Scientist: The target is a hemerythrin-like domain-containing protein from Alphaproteobacteria: MNHLSLHILQTLHQEHLAIMSLLERLEDLLGQNGPDRAPASDSGQIKGILEELVNVMENEISNHYAFEEGHLFPRFSQLADAGIPMMLKGEHDAIRPLAKRITELARAALAGGFTAETWREFHSFGMELVEREVFHVQKEEMGFLPGLQHMLDPAEDPALVAAYAAIKNGG

The starting design is a 77-residue minibinder: MKERIRRFLREAREYLGLGSFLKYLRFLRRNALEFLADPDSFSEEEAEYAREAVEVLDEFIEEYEEIYEEEQREAQQ

This is the structural model for those sequences.
């Protein structure tokens, strides 16, 4: 599942590993503090998780999805089928509003801590985000990236790397 | 986890026609076996996931090959 020779696919795989690590720590936080038990706002560990969550949801996931949709889904559709890209795009569309809401709640908590109400909402959206994004990453790791590895012309790799770099640098 | 793999395959089936789905199942199985044959590139957790994937893929392939063959017989009538 991580036997990928193209640089662009290795990059996406590494981003998946980083996202999974963040989601694991978020899931642990949500498990240690049930929906009715807001954590102390002055915890350095919690602050670190919230800061990373904001950065990843706004920058890394947004760029990652945009690149897949703009450059990889069309190639997969042309070379194999449109069905798998349609499924993955639908998942992106379901996850984006969760990521947006989680970011808003995380920012508010960084600025002024959680209230009982904002923690309950954060806990609910956080659990859903973890489930959806973990499963989404697993689908890409199992079936999407290996498919591209077998189908993409290796000569396209440098251009795809450059296209992703352009998205990251100002889109 | 096998149940997540089954859920993925059931979802993919909703987006792929029967023939395309069978091709996809066979591709996923080949890829998982190639992954397992390369011992330098994976953790034990990754290997266990790939082995579980092969088990589920075998179940789906057996089921959907029968469905495909039945449809081919009906189309020839």
């Amino acid at each position: 599942m991580n036997h990928l020779s193209l640089h662009i696919l290795q990059t996406l795989h590494q981003e998946h590993l980083a996202i999974m690590s963040l989601l694991e720590r978020l899931e642990d936080l949500l498990g240690q503090n049930g929906p009715d038990r807001a954590p102390a706002s002055d915890s350095g560990q919690i602050k670190g998780i919230l800061e990373e969550l904001v950065n990843v949801m706004e920058n890394e996931i947004s760029n990652h999805y945009a690149f897949e949709e703009g450059h990889l889904f069309p190639r997969f559709s042309q070379l194999a089928d449109a069905g798998i890209p349609m499924m993955l795009k639908g998942e992106h569309d379901a996850i984006r509003p969760l990521a947006k809401r989680i970011t808003e709640l995380a920012r508010a908590a960084l600025a002024g801590g959680f209230t009982a109400e904002t923690w309950r909402e954060f806990h609910s959206f956080g659990m859903e985000l973890v489930e959806r994004e973990v499963f989404h990453v697993q689908k890409e790791e199992m079936g999407f990236l290996p498919g591209l590895q077998h189908m993409l012309d290796p000569a396209e790799d440098p251009a795809l790397v450059a296209a992703y770099a352009a998205i990251k640098n100002g889109g | 986890m096998k149940e997540r793999i089954r859920r993925f395959l059931r979802e993919a089936r909703e987006y792929l026609g029967l023939g395309s789905f069978l091709k996809y199942l066979r591709f996923l199985r080949r890829n998982a076996l190639e992954f397992l044959a390369d011992p330098d590139s994976f953790s034990e957790e990754e290997a266990e996931y790939a082995r579980e994937a092969v088990e589920v893929l075998d179940e789906f392939i057996e089921e959907y090959e029968e469905i495909y063959e039945e449809e081919q017989r009906e189309a020839q009538q």

Where do they meet?

Colleague: The binder's first two helices lie against helical stretches of the target around Ile84 and Met87, and from Phe135 to His150. The binder also reaches the target's N-terminal loop. Every structure and binding effect here comes from computation, not experiment. Each mutant is compared with the parent, the best design so far.

Scientist: Does Phe35→Met in the binder improve binding?

Colleague: Yes, a large predicted improvement, so it becomes the parent. Both side chains, on helix 2, rest against target Met1. Binder Tyr24 now also meets target Gly143, and binder Phe42 meets target His3. Flexible methionine may let the binder settle more snugly than the rigid ring does.

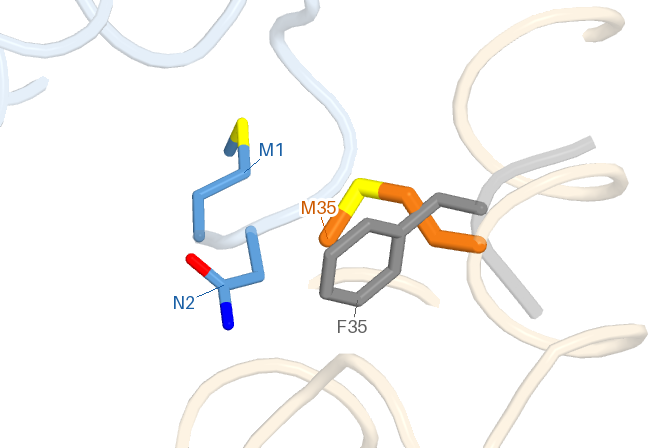
Phe35→Met near target Met1 and Asn2, with the old side chain gray, the new one orange and target residues blue. Throughout, dashed lines are the polar contacts of just the one model drawn; the text counts only contacts that most of the models share.

Scientist: Is the binder worse after Asn31→Asp and Asp38→Phe?

Colleague: Yes, it is predicted to bind much worse, so the parent stays. Asn31 lies against target Pro146, and loop residue Asp38 grazes target His3. The mutant has no reliable placement. A charge beside the nonpolar proline could be costly, but so could a bulky ring in the loop.

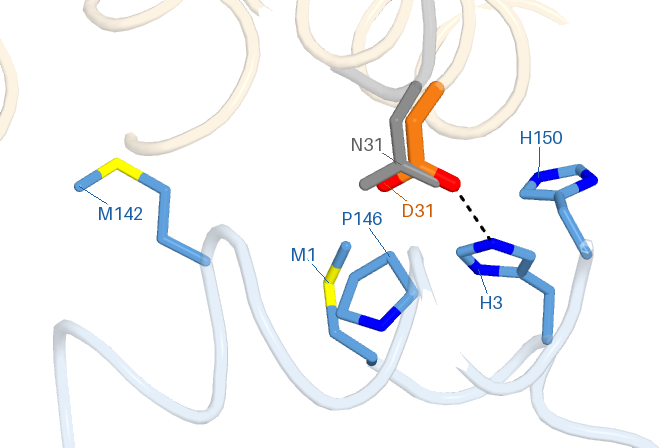
Asn31→Asp with target Met1, His3, Met142, Pro146 and His150.

Scientist: Does binding rise after Asn31→His and Phe42→Thr?

Colleague: Yes, predicted binding rises, and both changes carry forward. His31 keeps the contact with target Pro146, perhaps offering it a broader face. In the loop, Thr42 only brushes target His3, whereas Phe42 covers both Met1 and His3. Binder Met35 picks up His3 and Phe8 gains target Gly143, though Leu28 leaves target Met142. Neither change can be credited alone.

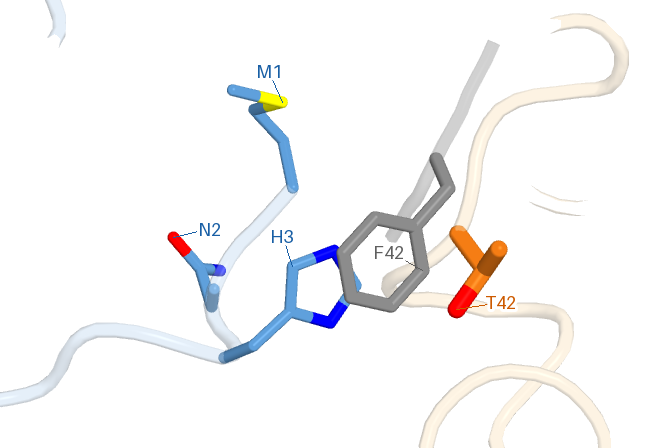
Phe42→Thr beside target Met1, Asn2 and His3.

Scientist: Is Arg4→Leu worth synthesizing for tighter binding?

Colleague: No, it is expected to bind far worse. On helix 1, Arg4 lies against target Phe135 and hydrogen-bonds to target Gln138. Leucine touches both but cannot form that bond, and binder Phe8 loses target Gly143. Nonpolar contact alone seems insufficient here.

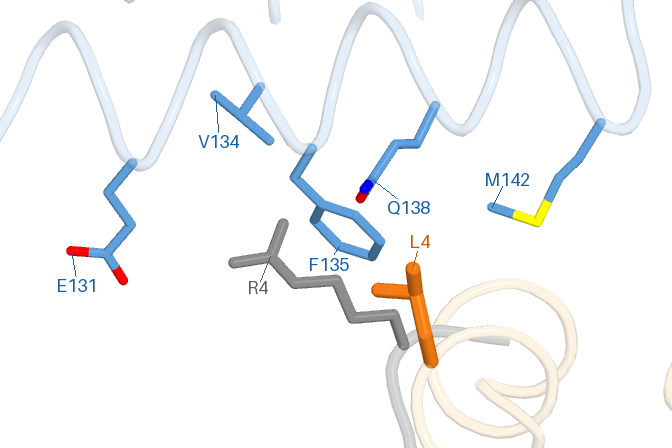
Arg4→Leu with target Glu131, Phe135 and Gln138.

Scientist: Do Ile5→Ser, Tyr15→Phe and Tyr24→Asp make an improvement?

Colleague: No, a large predicted regression, with no dependable binding pose. In the parent, Ile5 skims target Met142, and Tyr15 covers target Gly83, Met86 and Met87. Tyr24 rests on target Ile84 and Gly143 and hydrogen-bonds to the latter's backbone. Putting a short, charged group there is a plausible cause, but the other changes may contribute.

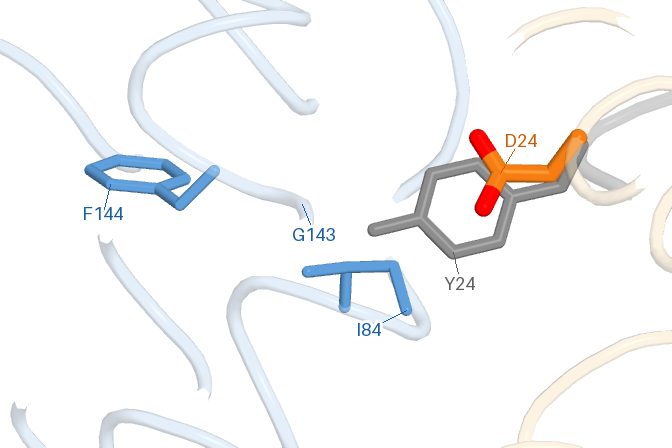
Tyr24→Asp, laid onto the parent's pose, with target Ile84, Gly143 and Phe144.

Scientist: Is the binder worse with Arg4→Gln, Arg7→Lys and Glu46→Lys?

Colleague: Yes, much worse in the prediction, and its position becomes uncertain. Both parent arginines lie against target Phe135, and Arg7 forms a salt bridge with target Glu131. Glu46, on helix 3, hardly reaches target Met1. Losing two flat guanidinium groups beside an aromatic ring may matter most, though this mutant cannot establish that.

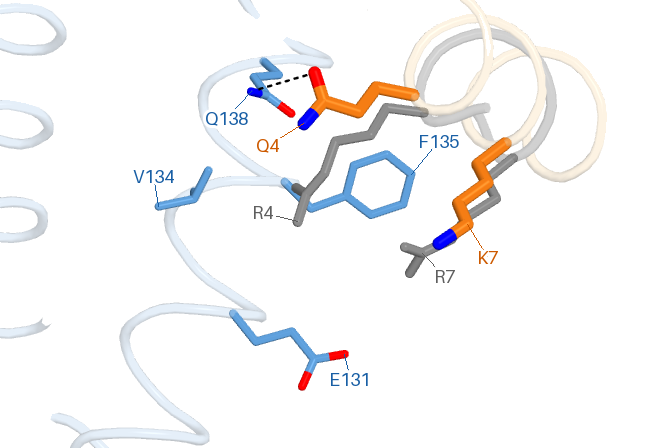
Arg4→Gln and Arg7→Lys with target Glu131, Phe135 and Gln138.

Scientist: Does binding rise with Arg7→Lys, Phe27→Leu and Glu46→Leu?

Colleague: No, modelled binding falls sharply. Lys7 still touches target Phe135 but loses the salt bridge to Glu131. On helix 2, Phe27 spans target Pro146, Gly147 and His150, while Leu27 meets Gly147 and Met151. Leu46 settles against target Met1. New contacts elsewhere apparently fail to make up for the losses, and no single change can be blamed.

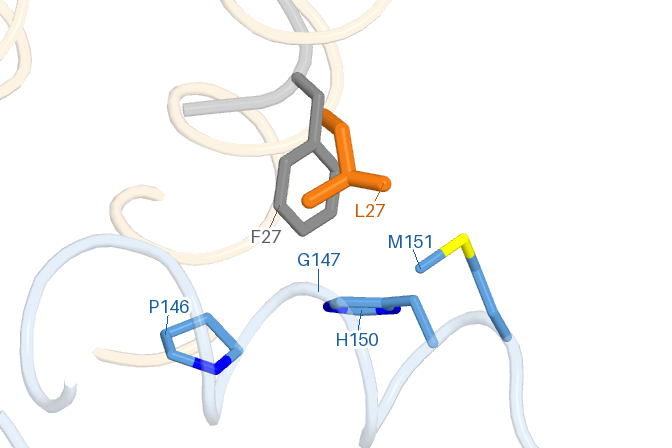
Phe27→Leu with target Pro146, Gly147, His150 and Met151.

Scientist: Would Ala12→Leu be worth making?

Colleague: No, its predicted binding is far weaker. Ala12, on helix 1, lightly touches target Ile84 and Met87. Leucine presses against both, but binder Leu16 loses target Asp81 and Ile84. The larger side chain probably acts as a wedge where there is little spare room.

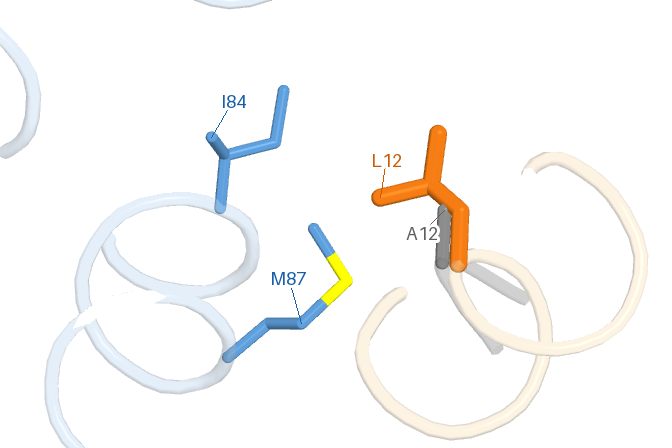
Ala12→Leu beside target Ile84 and Met87.

Scientist: Is Tyr24→Ile an improvement?

Colleague: No, a large computed regression. Isoleucine makes no lasting target contact, giving up tyrosine's packing on Ile84 and Gly143 and its backbone hydrogen bond. Binder Leu16 also slips off target Ile84. The position seems to need tyrosine's reach and hydroxyl, which would fit the aspartate mutant too.

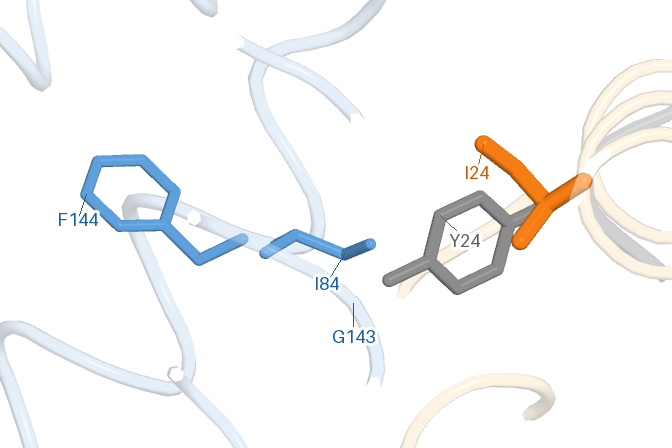
Tyr24→Ile with target Ile84, Gly143 and Phe144.

Scientist: Does Arg30→Lys make a worse binder?

Colleague: No, it is predicted to bind about the same, and the parent stays. Arg30, on helix 2, only grazes target His150, and lysine has no persistent contact. The charge is preserved, and there is apparently little to lose.

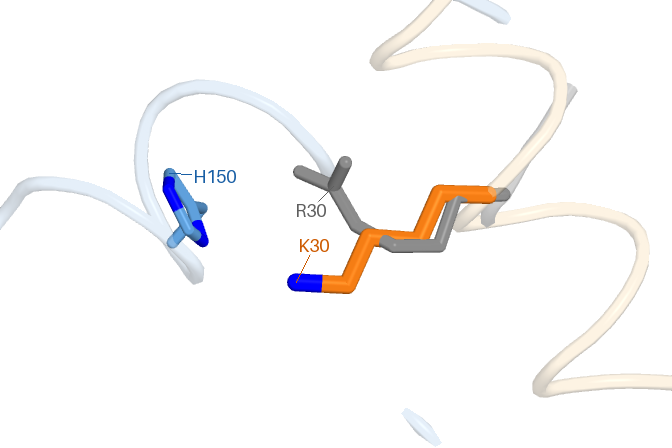
Arg30→Lys near target His150.

Scientist: Does binding rise after Arg4→Glu?

Colleague: No, predicted binding drops steeply, despite new contacts with the target's N-terminal loop. Glutamate still hydrogen-bonds to target Gln138 but no longer lies against Phe135, and its charge may be unwelcome near target Glu131. Leucine keeps the packing and glutamate the bond, which suggests that arginine suits this spot by supplying both.

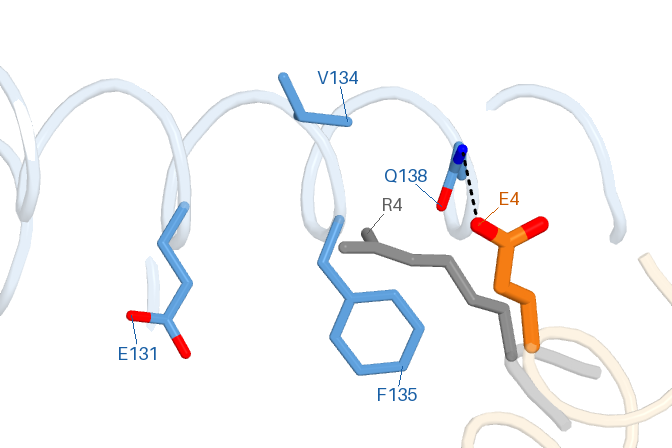
Arg4→Glu with target Glu131, Phe135 and Gln138.

Scientist: Is a mutant with Phe27→Ile, Arg30→Lys and Ser41→Asn worth synthesizing?

Colleague: Yes, likely: predicted binding improves, and it becomes the parent. Ile27 keeps only target His150 among the ring's partners, and Lys30 now rests on that histidine too. In the loop, Ser41's glancing contacts give way to a backbone-to-backbone hydrogen bond between Asn41 and target Met1. Binder Ile5, Ser20 and Leu28 gain target Met142, Asp81 and Gly143 respectively, while Leu16 leaves Asp81. Since Arg30→Lys alone looks neutral, the gain probably needs at least one of the other changes.

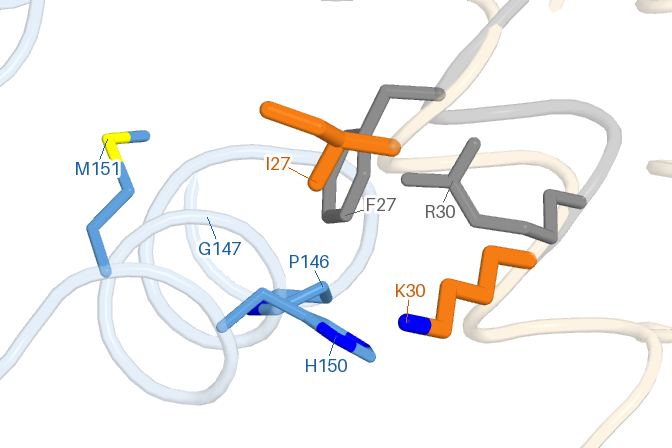
Phe27→Ile and Arg30→Lys with target Pro146, Gly147, His150 and Met151.

Scientist: Do Leu16→Met and Glu46→Tyr improve on that?

Colleague: No, predicted binding is neither better nor worse, so neither is kept. Met16, in a loop, retains target Ile84 and adds Asp81. Tyr46 trades glutamate's hydrogen bond to the backbone of target Asn2 for one to His13, and lies against Met1 and Asn2. Other contacts appear, but binder Glu34 loses its bond to target His150. Gains and losses may cancel.

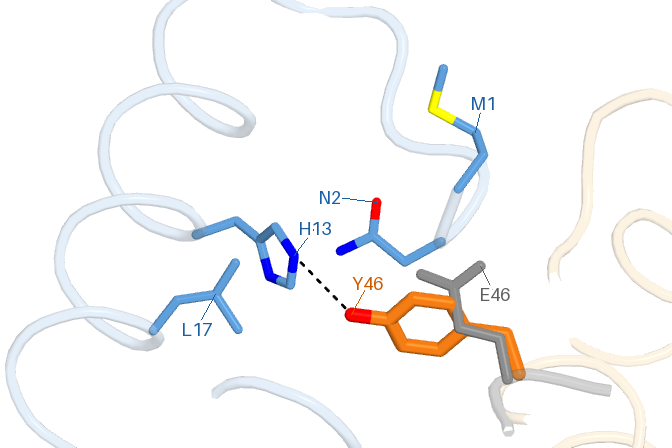
Glu46→Tyr with target Met1, Asn2, His13 and Leu17.

Scientist: Is the binder worse after Ile27→Asn?

Colleague: Yes, it is expected to bind much worse. Polar asparagine gives up isoleucine's packing on target His150 and finds no stable partner. Hydrogen bonds from binder Ser20 to target Asp81 and from binder His31 to target Asn2 also vanish. Nonpolar contact with His150 seems important, consistent with the leucine mutant, which also loses it.

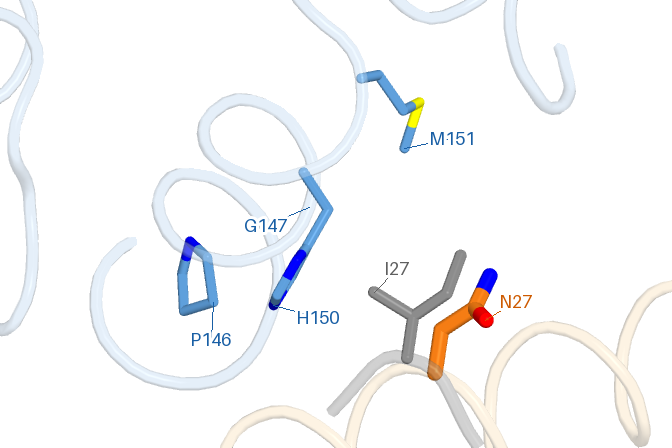
Ile27→Asn with target Pro146, Gly147, His150 and Met151.

Scientist: Does binding rise with Met35→Pro, Asn41→Met and Glu46→Gln?

Colleague: No, computed binding falls a long way. Pro35 touches target His3 in place of Asn2. Met41 loses the backbone bond to target Met1, and Gln46 loses the one to Asn2. Binder His31 also lets go of that loop, and binder Tyr49 leaves target Met142. Proline may distort helix 2, but the three effects cannot be separated.

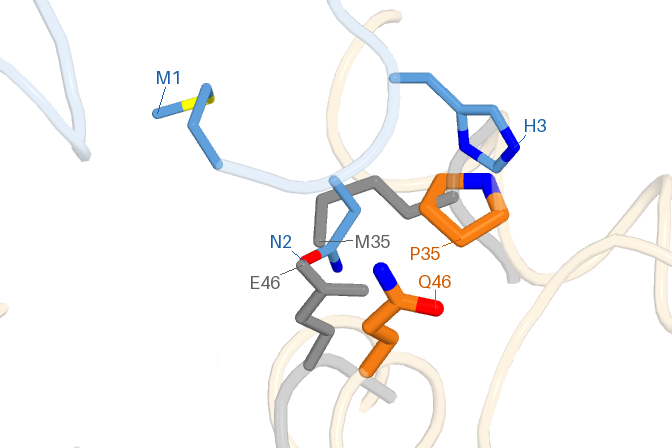
Met35→Pro and Glu46→Gln beside target Met1, Asn2 and His3.

Scientist: Which design is best overall?

Colleague: The one carrying Phe27→Ile, Arg30→Lys, Asn31→His, Phe35→Met, Ser41→Asn and Phe42→Thr. It is predicted to bind far better than the start, with a confidently modelled interface.

Its sequence is: MKERIRRFLREAREYLGLGSFLKYLRILRKHALEMLADPDNTSEEEAEYAREAVEVLDEFIEEYEEIYEEEQREAQQ

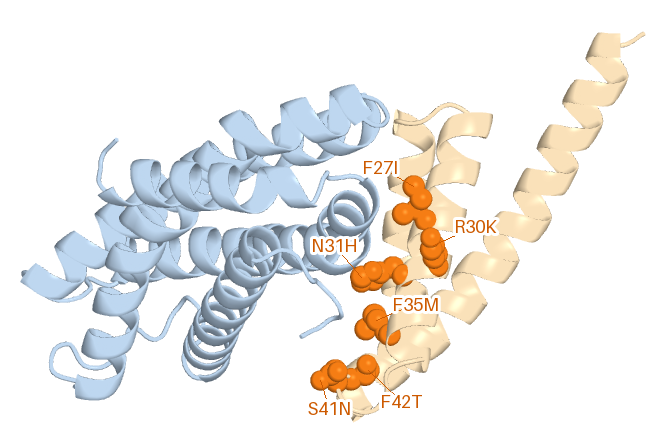
The final complex, with the target pale blue, the binder pale orange and side chains that differ from the start as orange spheres.

Scientist: What does this target want from a binder?

Colleague: The predictions favor binder Arg4 beside target Phe135 and Gln138, and Tyr24 reaching Ile84 and the Gly143 backbone. They favor a small residue at binder position 12, a nonpolar one at 27 that touches target His150, and methionine over phenylalanine at 35. Binder His31, Asn41 and Glu46 hydrogen-bond to the target's N-terminal backbone, though their individual worth is unresolved. Binder Phe8 and Tyr15 cover the methionine-rich surface around target Met87, but neither is varied alone.

The predictions argue against leucine or glutamate at binder position 4, bulk at 12, shorter side chains at 24 and asparagine at 27. More tentatively, they favor keeping Arg7 and avoiding proline at 35. Extra contacts are not enough when they displace the ones already there.